The target was Dual specificity protein phosphatase 1-like, from Maleae.

Target sequence: MDPIDESFKKQIATLLRVIHVTRCSKEDNVPCQIEEGLFLGSIGAANNKDELKNLNITHILTVANSLAPAYPNDFVYKVINVADRVCTDLKQHFDECIDYIDEATRSGGGVLVHCFVGRSRSVTIIVAYLMKKHGMSISQALEHVKSRRPQASPNAGFISQLESFERSLCADEENKTT

Starting minibinder: SKRMKRMLSELKEDIEEFYRESDDPEQKDAYRYLIEQIEDFEALGDGVSPQDYFNLMDSLILFALEFQKAYLQ

Computed backbone of the complex, before any changes:
């Protein structure tokens, strides 16, 4: 694609991001509870300070490119700067994110895991968490997440990475029994 | 270019979907405005330059930011 077409594509992406923030801030702005202390949402949930406080959320895990903390003096942030693309290596961050979620819940607070739309990146992190911490299969974890947030739909690259993660978790269990 | 024309048409389709999905009159009015600006631009035909496309998008982004500011106030 020539540089002029790329510049135009970037303008379109900018407009769509502004539109999505505006939409989500009123129409998709309540965190979805996955389990006690663990919440999932879009940028709309992340920008809803009052609801975050109401739910006793103390930690925010942002899994998105180009999203700065909205309330850095009110919440503890961790930001994983990644795009929602099939080629994005999200698996390299699974253990780091799982540990962050554990730390937040052990401190007595709640954690919001979010991305821009709340459909792929953040969902993938939550599924990885449920797999490692509760022994769920990918299907079990994703079904649980979809029961709480029906629009959950990780991209195909992230599904492949979850499959790889599942294999590594199974290998670790086998090594322990010997 | 033909690609810019196609990309603008695809953007319009996306905004039309947002219009149909929204139950909020203020958001629907904003989407209608964006759609109308794109349609007015498309009506200019083949005489437009790449710079005209950039200027259109700059104006749409500015409108969306001003709407967001007022809407979320």
């Amino acid at each position: 694609m020539d540089p002029i077409d790329e510049s135009f594509k970037k303008q379109i992406a900018t407009l769509l991001r502004v539109i999505h923030v505006t939409r989500c801030s009123k129409e998709d702005n309540v965190p979805c509870q996955i389990e006690e202390g663990l919440f999932l949402g879009s940028i709309g949930a992340a920008n809803n300070k009052d609801e975050l406080k109401n739910l006793n959320i103390t930690h925010i895990l942002t899994v998105a490119n180009s999203l700065a903390p909205a309330y850095p003096n009110d919440f503890v942030y961790k930001v994983i700067n990644v795009a929602d693309r099939v080629c994005t290596d999200l698996k390299q961050h699974f253990d780091e994110c799982i540990d962050y979620i554990d730390e937040a819940t052990r401190s007595g607070g709640g954690v919001l895991v979010h991305c821009f739309v709340g459909r792929s990146r953040s969902v993938t992190i939550i599924v990885a968490y449920l797999m490692k911490k509760h022994g769920m299969s990918i299907s079990q974890a994703l079904e649980h997440v979809k029961s709480r947030r029906p629009q959950a739909s990780p991209n195909a690259g992230f599904i492949s990475q979850l499959e790889s993660f599942e294999r590594s978790l199974c290998a670790d269990e086998e090594n322990k029994t010997t | 270019s033909k690609r810019m024309k196609r990309m603008l048409s695809e953007l319009k389709e996306d905004i039309e979907e947002f219009y149909r999905e929204s139950d909020d009159p203020e958001q629907k009015d904003a989407y209608r405005y964006l759609i109308e600006q794109i349609e007015d631009f498309e009506a200019l035909g083949d005489g437009v330059s790449p710079q005209d496309y950039f200027n259109l998008m700059d104006s749409l982004i500015l409108f969306a930011l001003e709407f967001q500011k007022a809407y979320l106030q």

None of these binders was made or assayed, so every structure and outcome is a prediction.

## Round 1

The binder received lysine in place of Arg20, which had no steady contact, and isoleucine in place of Phe54, which touched target Ile4, Ser7, Phe8 and Gln11. It ranked about the same, and the starting design remained the current lead. Isoleucine kept those contacts, suggesting the ring was dispensable.

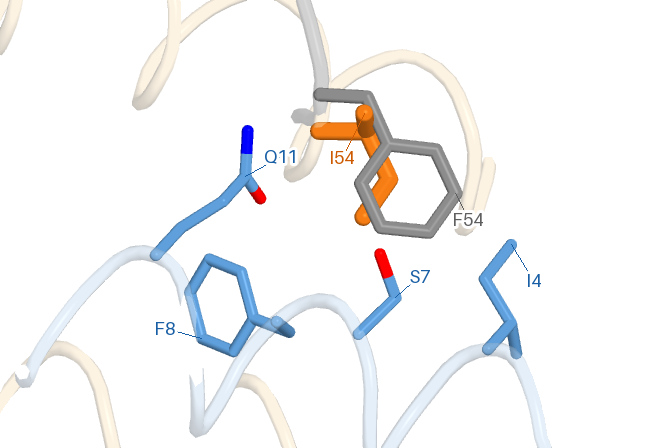
Isoleucine (orange) in place of Phe54 (gray), beside target Ile4, Ser7, Phe8 and Gln11 (blue). In every panel, a dashed line is a polar contact in that particular model; the text follows the consensus of the predictions, so the two can differ.

## Round 2

Next came tryptophan in place of Leu11 and phenylalanine in place of Leu60. Both leucines touched target Leu15, the first also Ile12 and Leu16. The variant ranked far worse. No reliable pose emerged; perhaps the larger rings crowded a closely fitted surface.

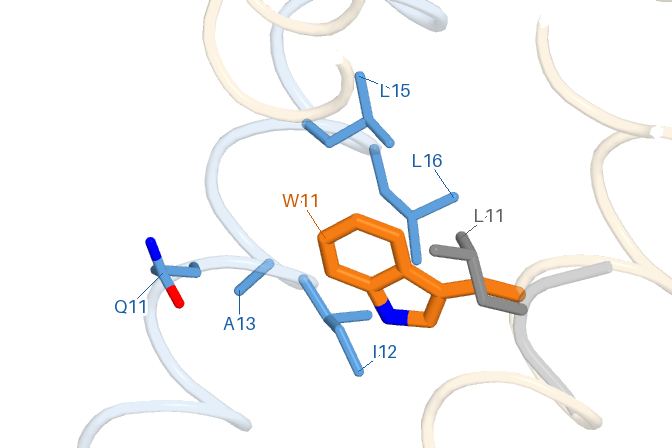
Tryptophan in place of Leu11, overlaid on the earlier pose near target Ile12, Leu15 and Leu16.

## Round 3

Leucine went in place of both Gln27, which hydrogen-bonded to target Glu27, and Tyr71, which touched target Thr22 and Lys26. Together the swaps were predicted to stabilize the complex, and this became the current lead. Both leucines lay against target Lys26, while binder loop residues Ser22 and Asp23 gained hydrogen bonds to target Glu27. Lysine's long hydrocarbon stem plausibly suited nonpolar neighbours.

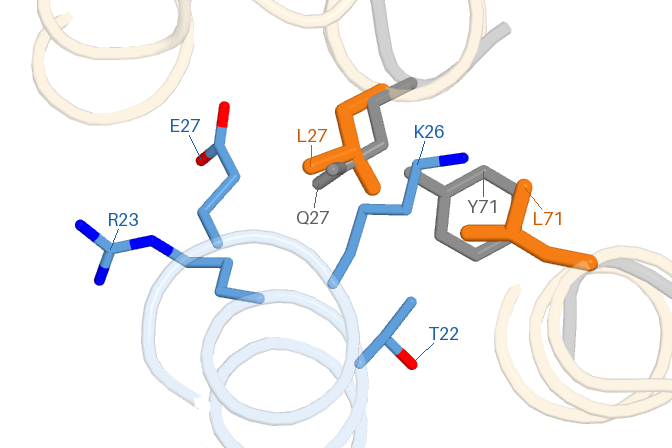
Leucines in place of Gln27 and Tyr71, near target Thr22, Arg23, Lys26 and Glu27.

## Round 4

This round put aspartate in place of Glu21, salt-bridged to target Arg23, and asparagine in place of Tyr53, which rested on target Phe8. The design underperformed badly in silico, with no dependable pose. Losing aromatic cover for target Phe8 may have hurt, though neither swap was isolated.

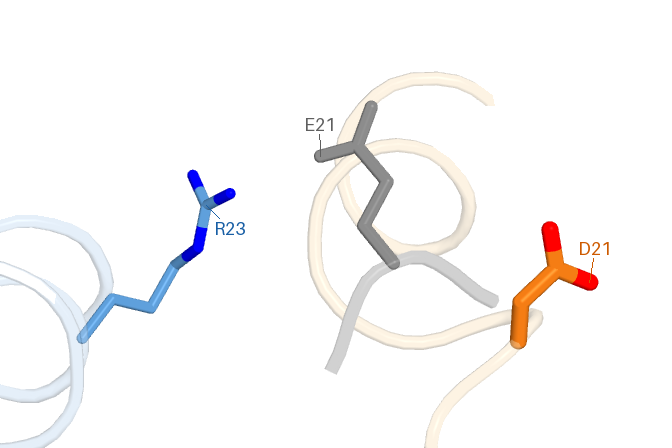
Aspartate in place of Glu21, overlaid on the earlier pose near target Arg23.

## Round 5

Asparagine went in place of Arg3, salt-bridged to target Asp5, and phenylalanine in place of Tyr31, which grazed target Ile19 and Arg23. The ranking hardly moved, and neither was kept. Asparagine hydrogen-bonded to the aspartate and phenylalanine packed more firmly, possibly offsetting the lost charge pair.

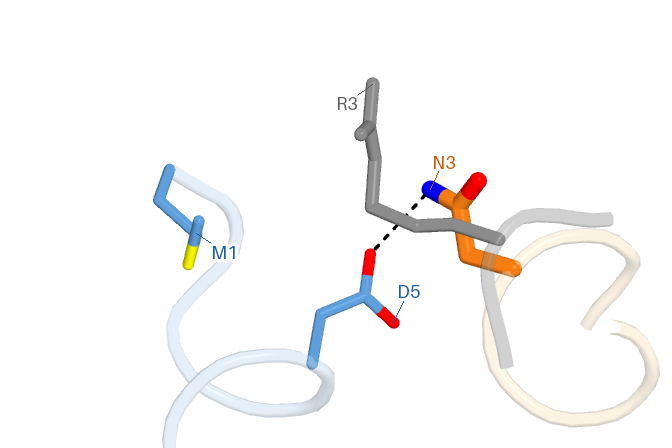
Asparagine in place of Arg3, beside target Met1 and Asp5.

## Round 6

The swaps were alanine in place of Ser22, hydrogen-bonded to target Glu27, and glutamine in place of Leu65, which covered target Val18. They were predicted to destabilize the complex severely. The binder could not be placed confidently; a polar amide probably suited the greasy valine poorly.

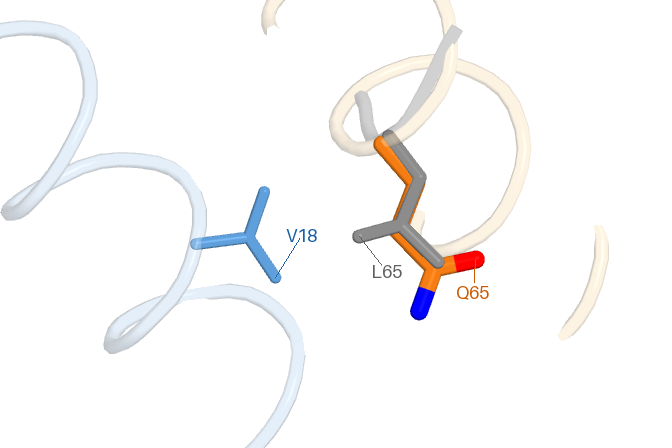
Glutamine in place of Leu65, overlaid on the earlier pose near target Val18.

## Round 7

Glycine came in place of Met7, which touched target Asp5, Phe8 and Lys9, with isoleucine in place of Asp14, which brushed target Leu16. This ranked worse. The pose changed, with isoleucine meeting target Lys9 and glycine scarcely reaching it. Glycine likely cost both packing and helix stability.

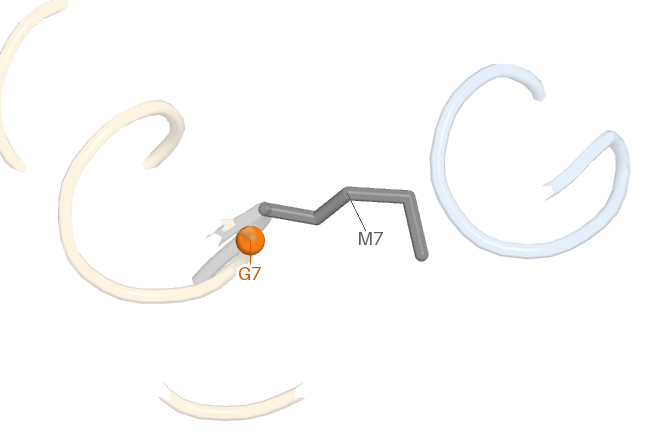
Glycine in place of Met7, with the old binder overlaid on the new pose.

## Round 8

The binder took leucine in place of Met4, against target Ile4 and Phe8, and methionine in place of Leu34, against target Ile19. It performed comparably in silico and was set aside. The contacts persisted, as seemed reasonable for nonpolar residues of similar size.

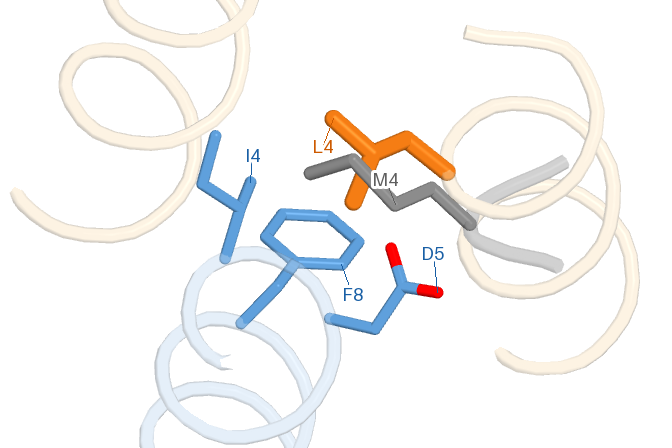
Leucine in place of Met4, near target Ile4, Asp5 and Phe8.

## Round 9

Phenylalanine went in place of Arg3, the charge partner of target Asp5, and isoleucine in place of Leu8, which touched target Phe8. Predicted stability changed little, so the current lead stood. Isoleucine kept its contact, and the ring lay on target Met1 and Asp5, perhaps compensating for the salt bridge.

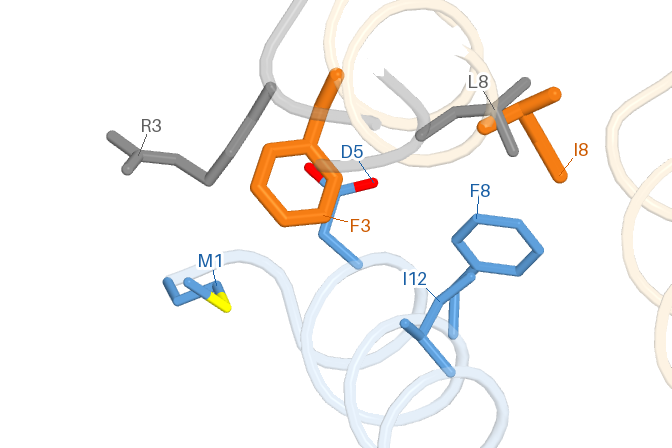
Phenylalanine in place of Arg3 and isoleucine in place of Leu8, near target Met1, Asp5 and Phe8.

## Round 10

Next were leucine in place of Phe54 and valine in place of Met57. Both originals touched target Phe8 and Gln11, among others. The variant ranked about level and was dropped. Leucine preserved its position's contacts, while valine lost target Ile12 and Leu15. New packing elsewhere, on target Ile4 and Ile19, may have compensated.

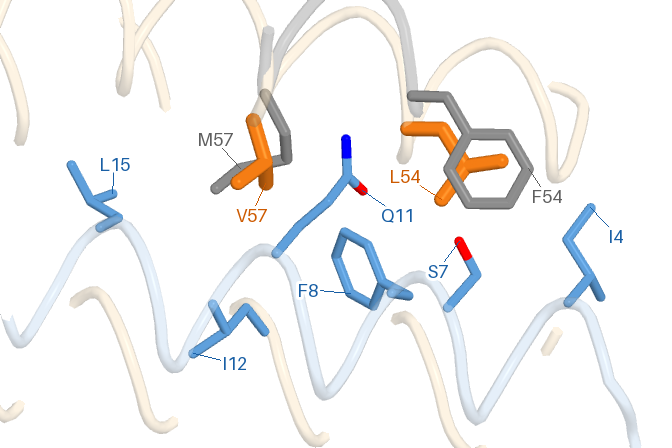
Leucine in place of Phe54 and valine in place of Met57, near target Phe8, Gln11, Ile12 and Leu15.

## Round 11

This round tried tyrosine in place of Phe54, on the patch around target Phe8, and isoleucine in place of Leu71, against target Lys26. With little predicted effect, neither was retained. Tyrosine added a hydrogen bond to target Ile4's backbone and isoleucine reached target Thr22, gains that left the flat result unexplained.

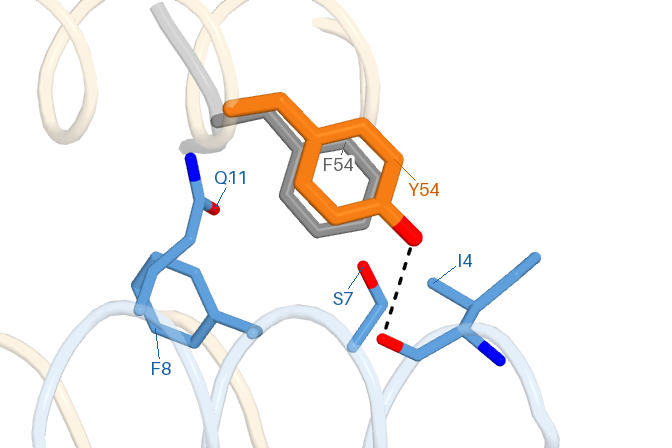
Tyrosine in place of Phe54, beside target Ile4, Ser7, Phe8 and Gln11.

## Round 12

Leucine went in place of Phe18, which spanned target Leu16, Ile19, His20 and Arg23, and isoleucine in place of Glu21, salt-bridged to target Arg23. The design outperformed the current lead in silico and replaced it. The new leucine touched only target His20, isoleucine had no steady partner, and binder Leu27 gained target Arg23. These mostly thinner contacts did not explain the improvement.

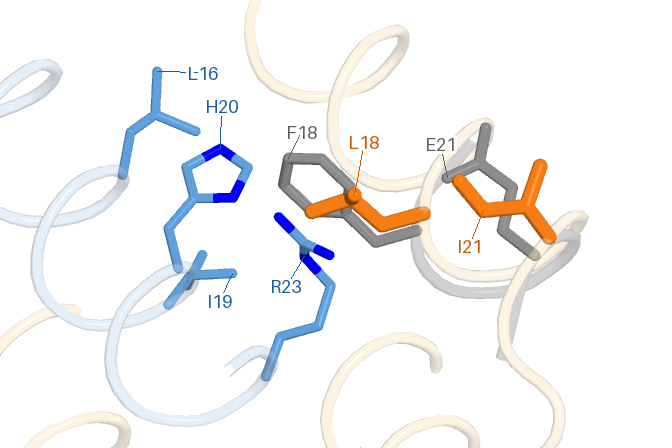
Leucine in place of Phe18 and isoleucine in place of Glu21, near target Leu16, Ile19, His20 and Arg23.

## Round 13

Alanine returned in place of Ser22, hydrogen-bonded to target Glu27, with valine in place of Met57, which covered target Phe8, Gln11, Ile12 and Leu15. The ranking was similar, and the current lead stayed. The hydrogen bond and this position's contact with target Leu15 disappeared. Tolerance of alanine here pointed to the Leu65 swap as round 6's likelier problem.

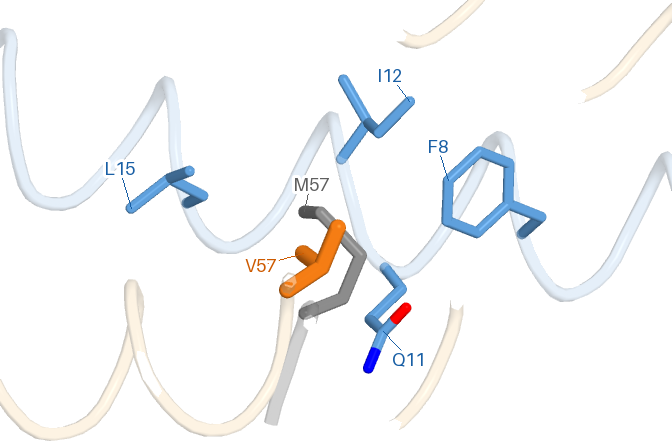
Valine in place of Met57, beside target Phe8, Gln11, Ile12 and Leu15.

## Round 14

Tyrosine went in place of Leu27, which touched target Arg23, Lys26 and Glu27, and glutamate in place of Met57, on the patch around target Ile12. The pair ranked far worse and gave no trustworthy pose. Burying a charge among nonpolar residues was a likely cause, although tyrosine's bulk could have contributed.

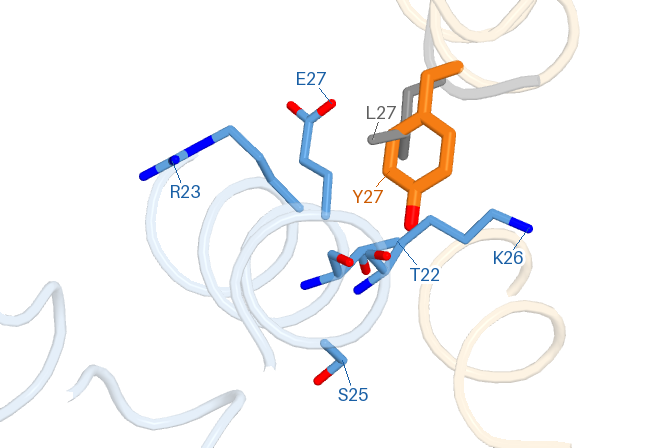
Tyrosine in place of Leu27, overlaid on the earlier pose near target Arg23, Lys26 and Glu27.

## Round 15

Tryptophan came in place of both Leu18, against target His20, and Glu26, salt-bridged to target Lys26. The variant underperformed in silico. Binder Trp18 additionally reached target Leu16 and Ile19, but Trp26 found no steady partner and binder Leu34 lost target Ile19. Those losses may have outweighed the added packing.

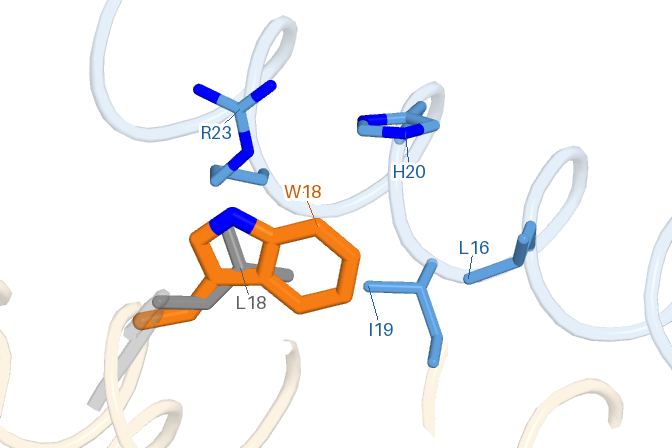
Tryptophan in place of Leu18, near target Leu16, Ile19, His20 and Arg23.

## Round 16

The swaps were valine in place of Leu18, against target His20, and tyrosine in place of Leu71, against target Lys26. They were predicted to destabilize the complex. Valine met target Ile19 instead, and tyrosine added target Thr22. Losses elsewhere, including binder Ser1's hydrogen bond to target Asp5, may have mattered.

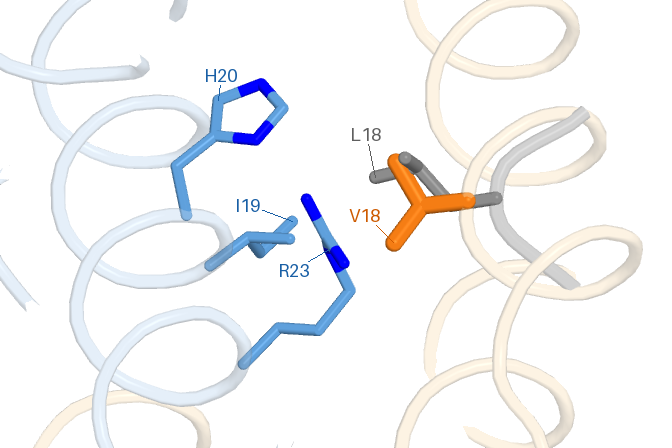
Valine in place of Leu18, near target Ile19, His20 and Arg23.

## Round 17

Asparagine went in place of Asp24, salt-bridged to target Lys26, and phenylalanine in place of Met57, which touched target Phe8, Gln11, Ile12 and Leu15. The design ranked about even and was not adopted. Asparagine switched to target Glu27, with a backbone hydrogen bond. Phenylalanine kept methionine's partners, suggesting that nonpolar character mattered more there than shape.

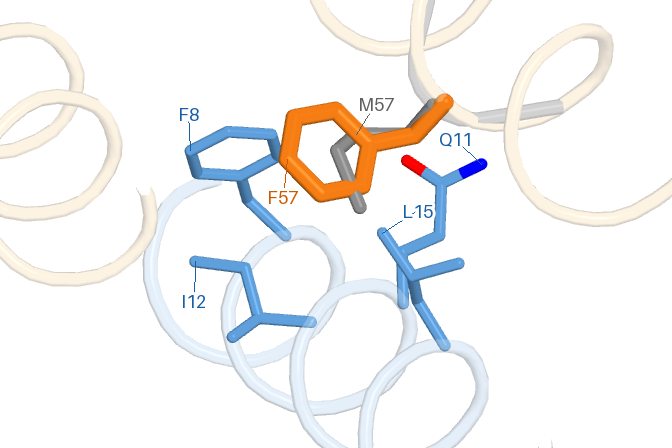
Phenylalanine in place of Met57, beside target Phe8, Gln11, Ile12 and Leu15.

## What the predictions favored

The best design came from round 12 and ranked far better than the start. It carried leucine in place of Phe18, Gln27 and Tyr71, and isoleucine in place of Glu21.

Final sequence: SKRMKRMLSELKEDIEELYRISDDPELKDAYRYLIEQIEDFEALGDGVSPQDYFNLMDSLILFALEFQKALLQ

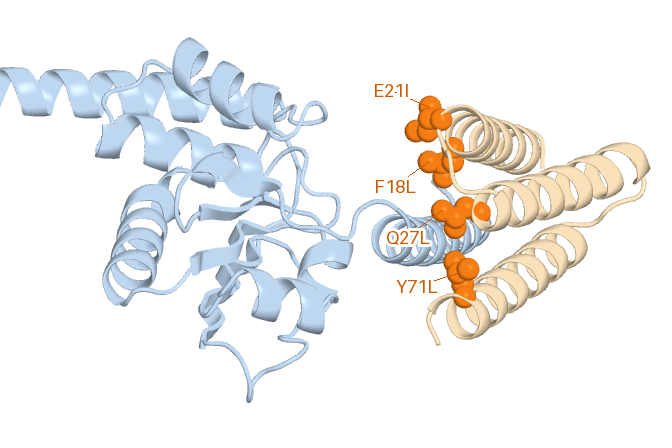
The final complex, with the target pale blue, the binder pale orange and the changed side chains as orange spheres.

The predictions favored a nonpolar face along the target's helix. Binder Met4, Met7, Leu8, Tyr53, Phe54 and Met57 surrounded target Phe8; binder Leu11, Leu60 and Ile61 covered target Leu15; and binder Ala64 and Leu65 met target Val18. Positions 54 and 57 accepted both aliphatic and aromatic side chains.

Toward the helix's far end, the favored binder combined leucines at 18, 27 and 71 and isoleucine at 21 with polar or acidic partners for target Lys26 and Glu27. Several individual polar contacts appeared expendable.

Because swaps came in pairs, the warnings remained inferences. The predictions disfavored designs with large rings at binder positions 11 and 60, polar amides at 53 or 65, a negative charge at 57, glycine at 7, or tryptophans at 18 and 26.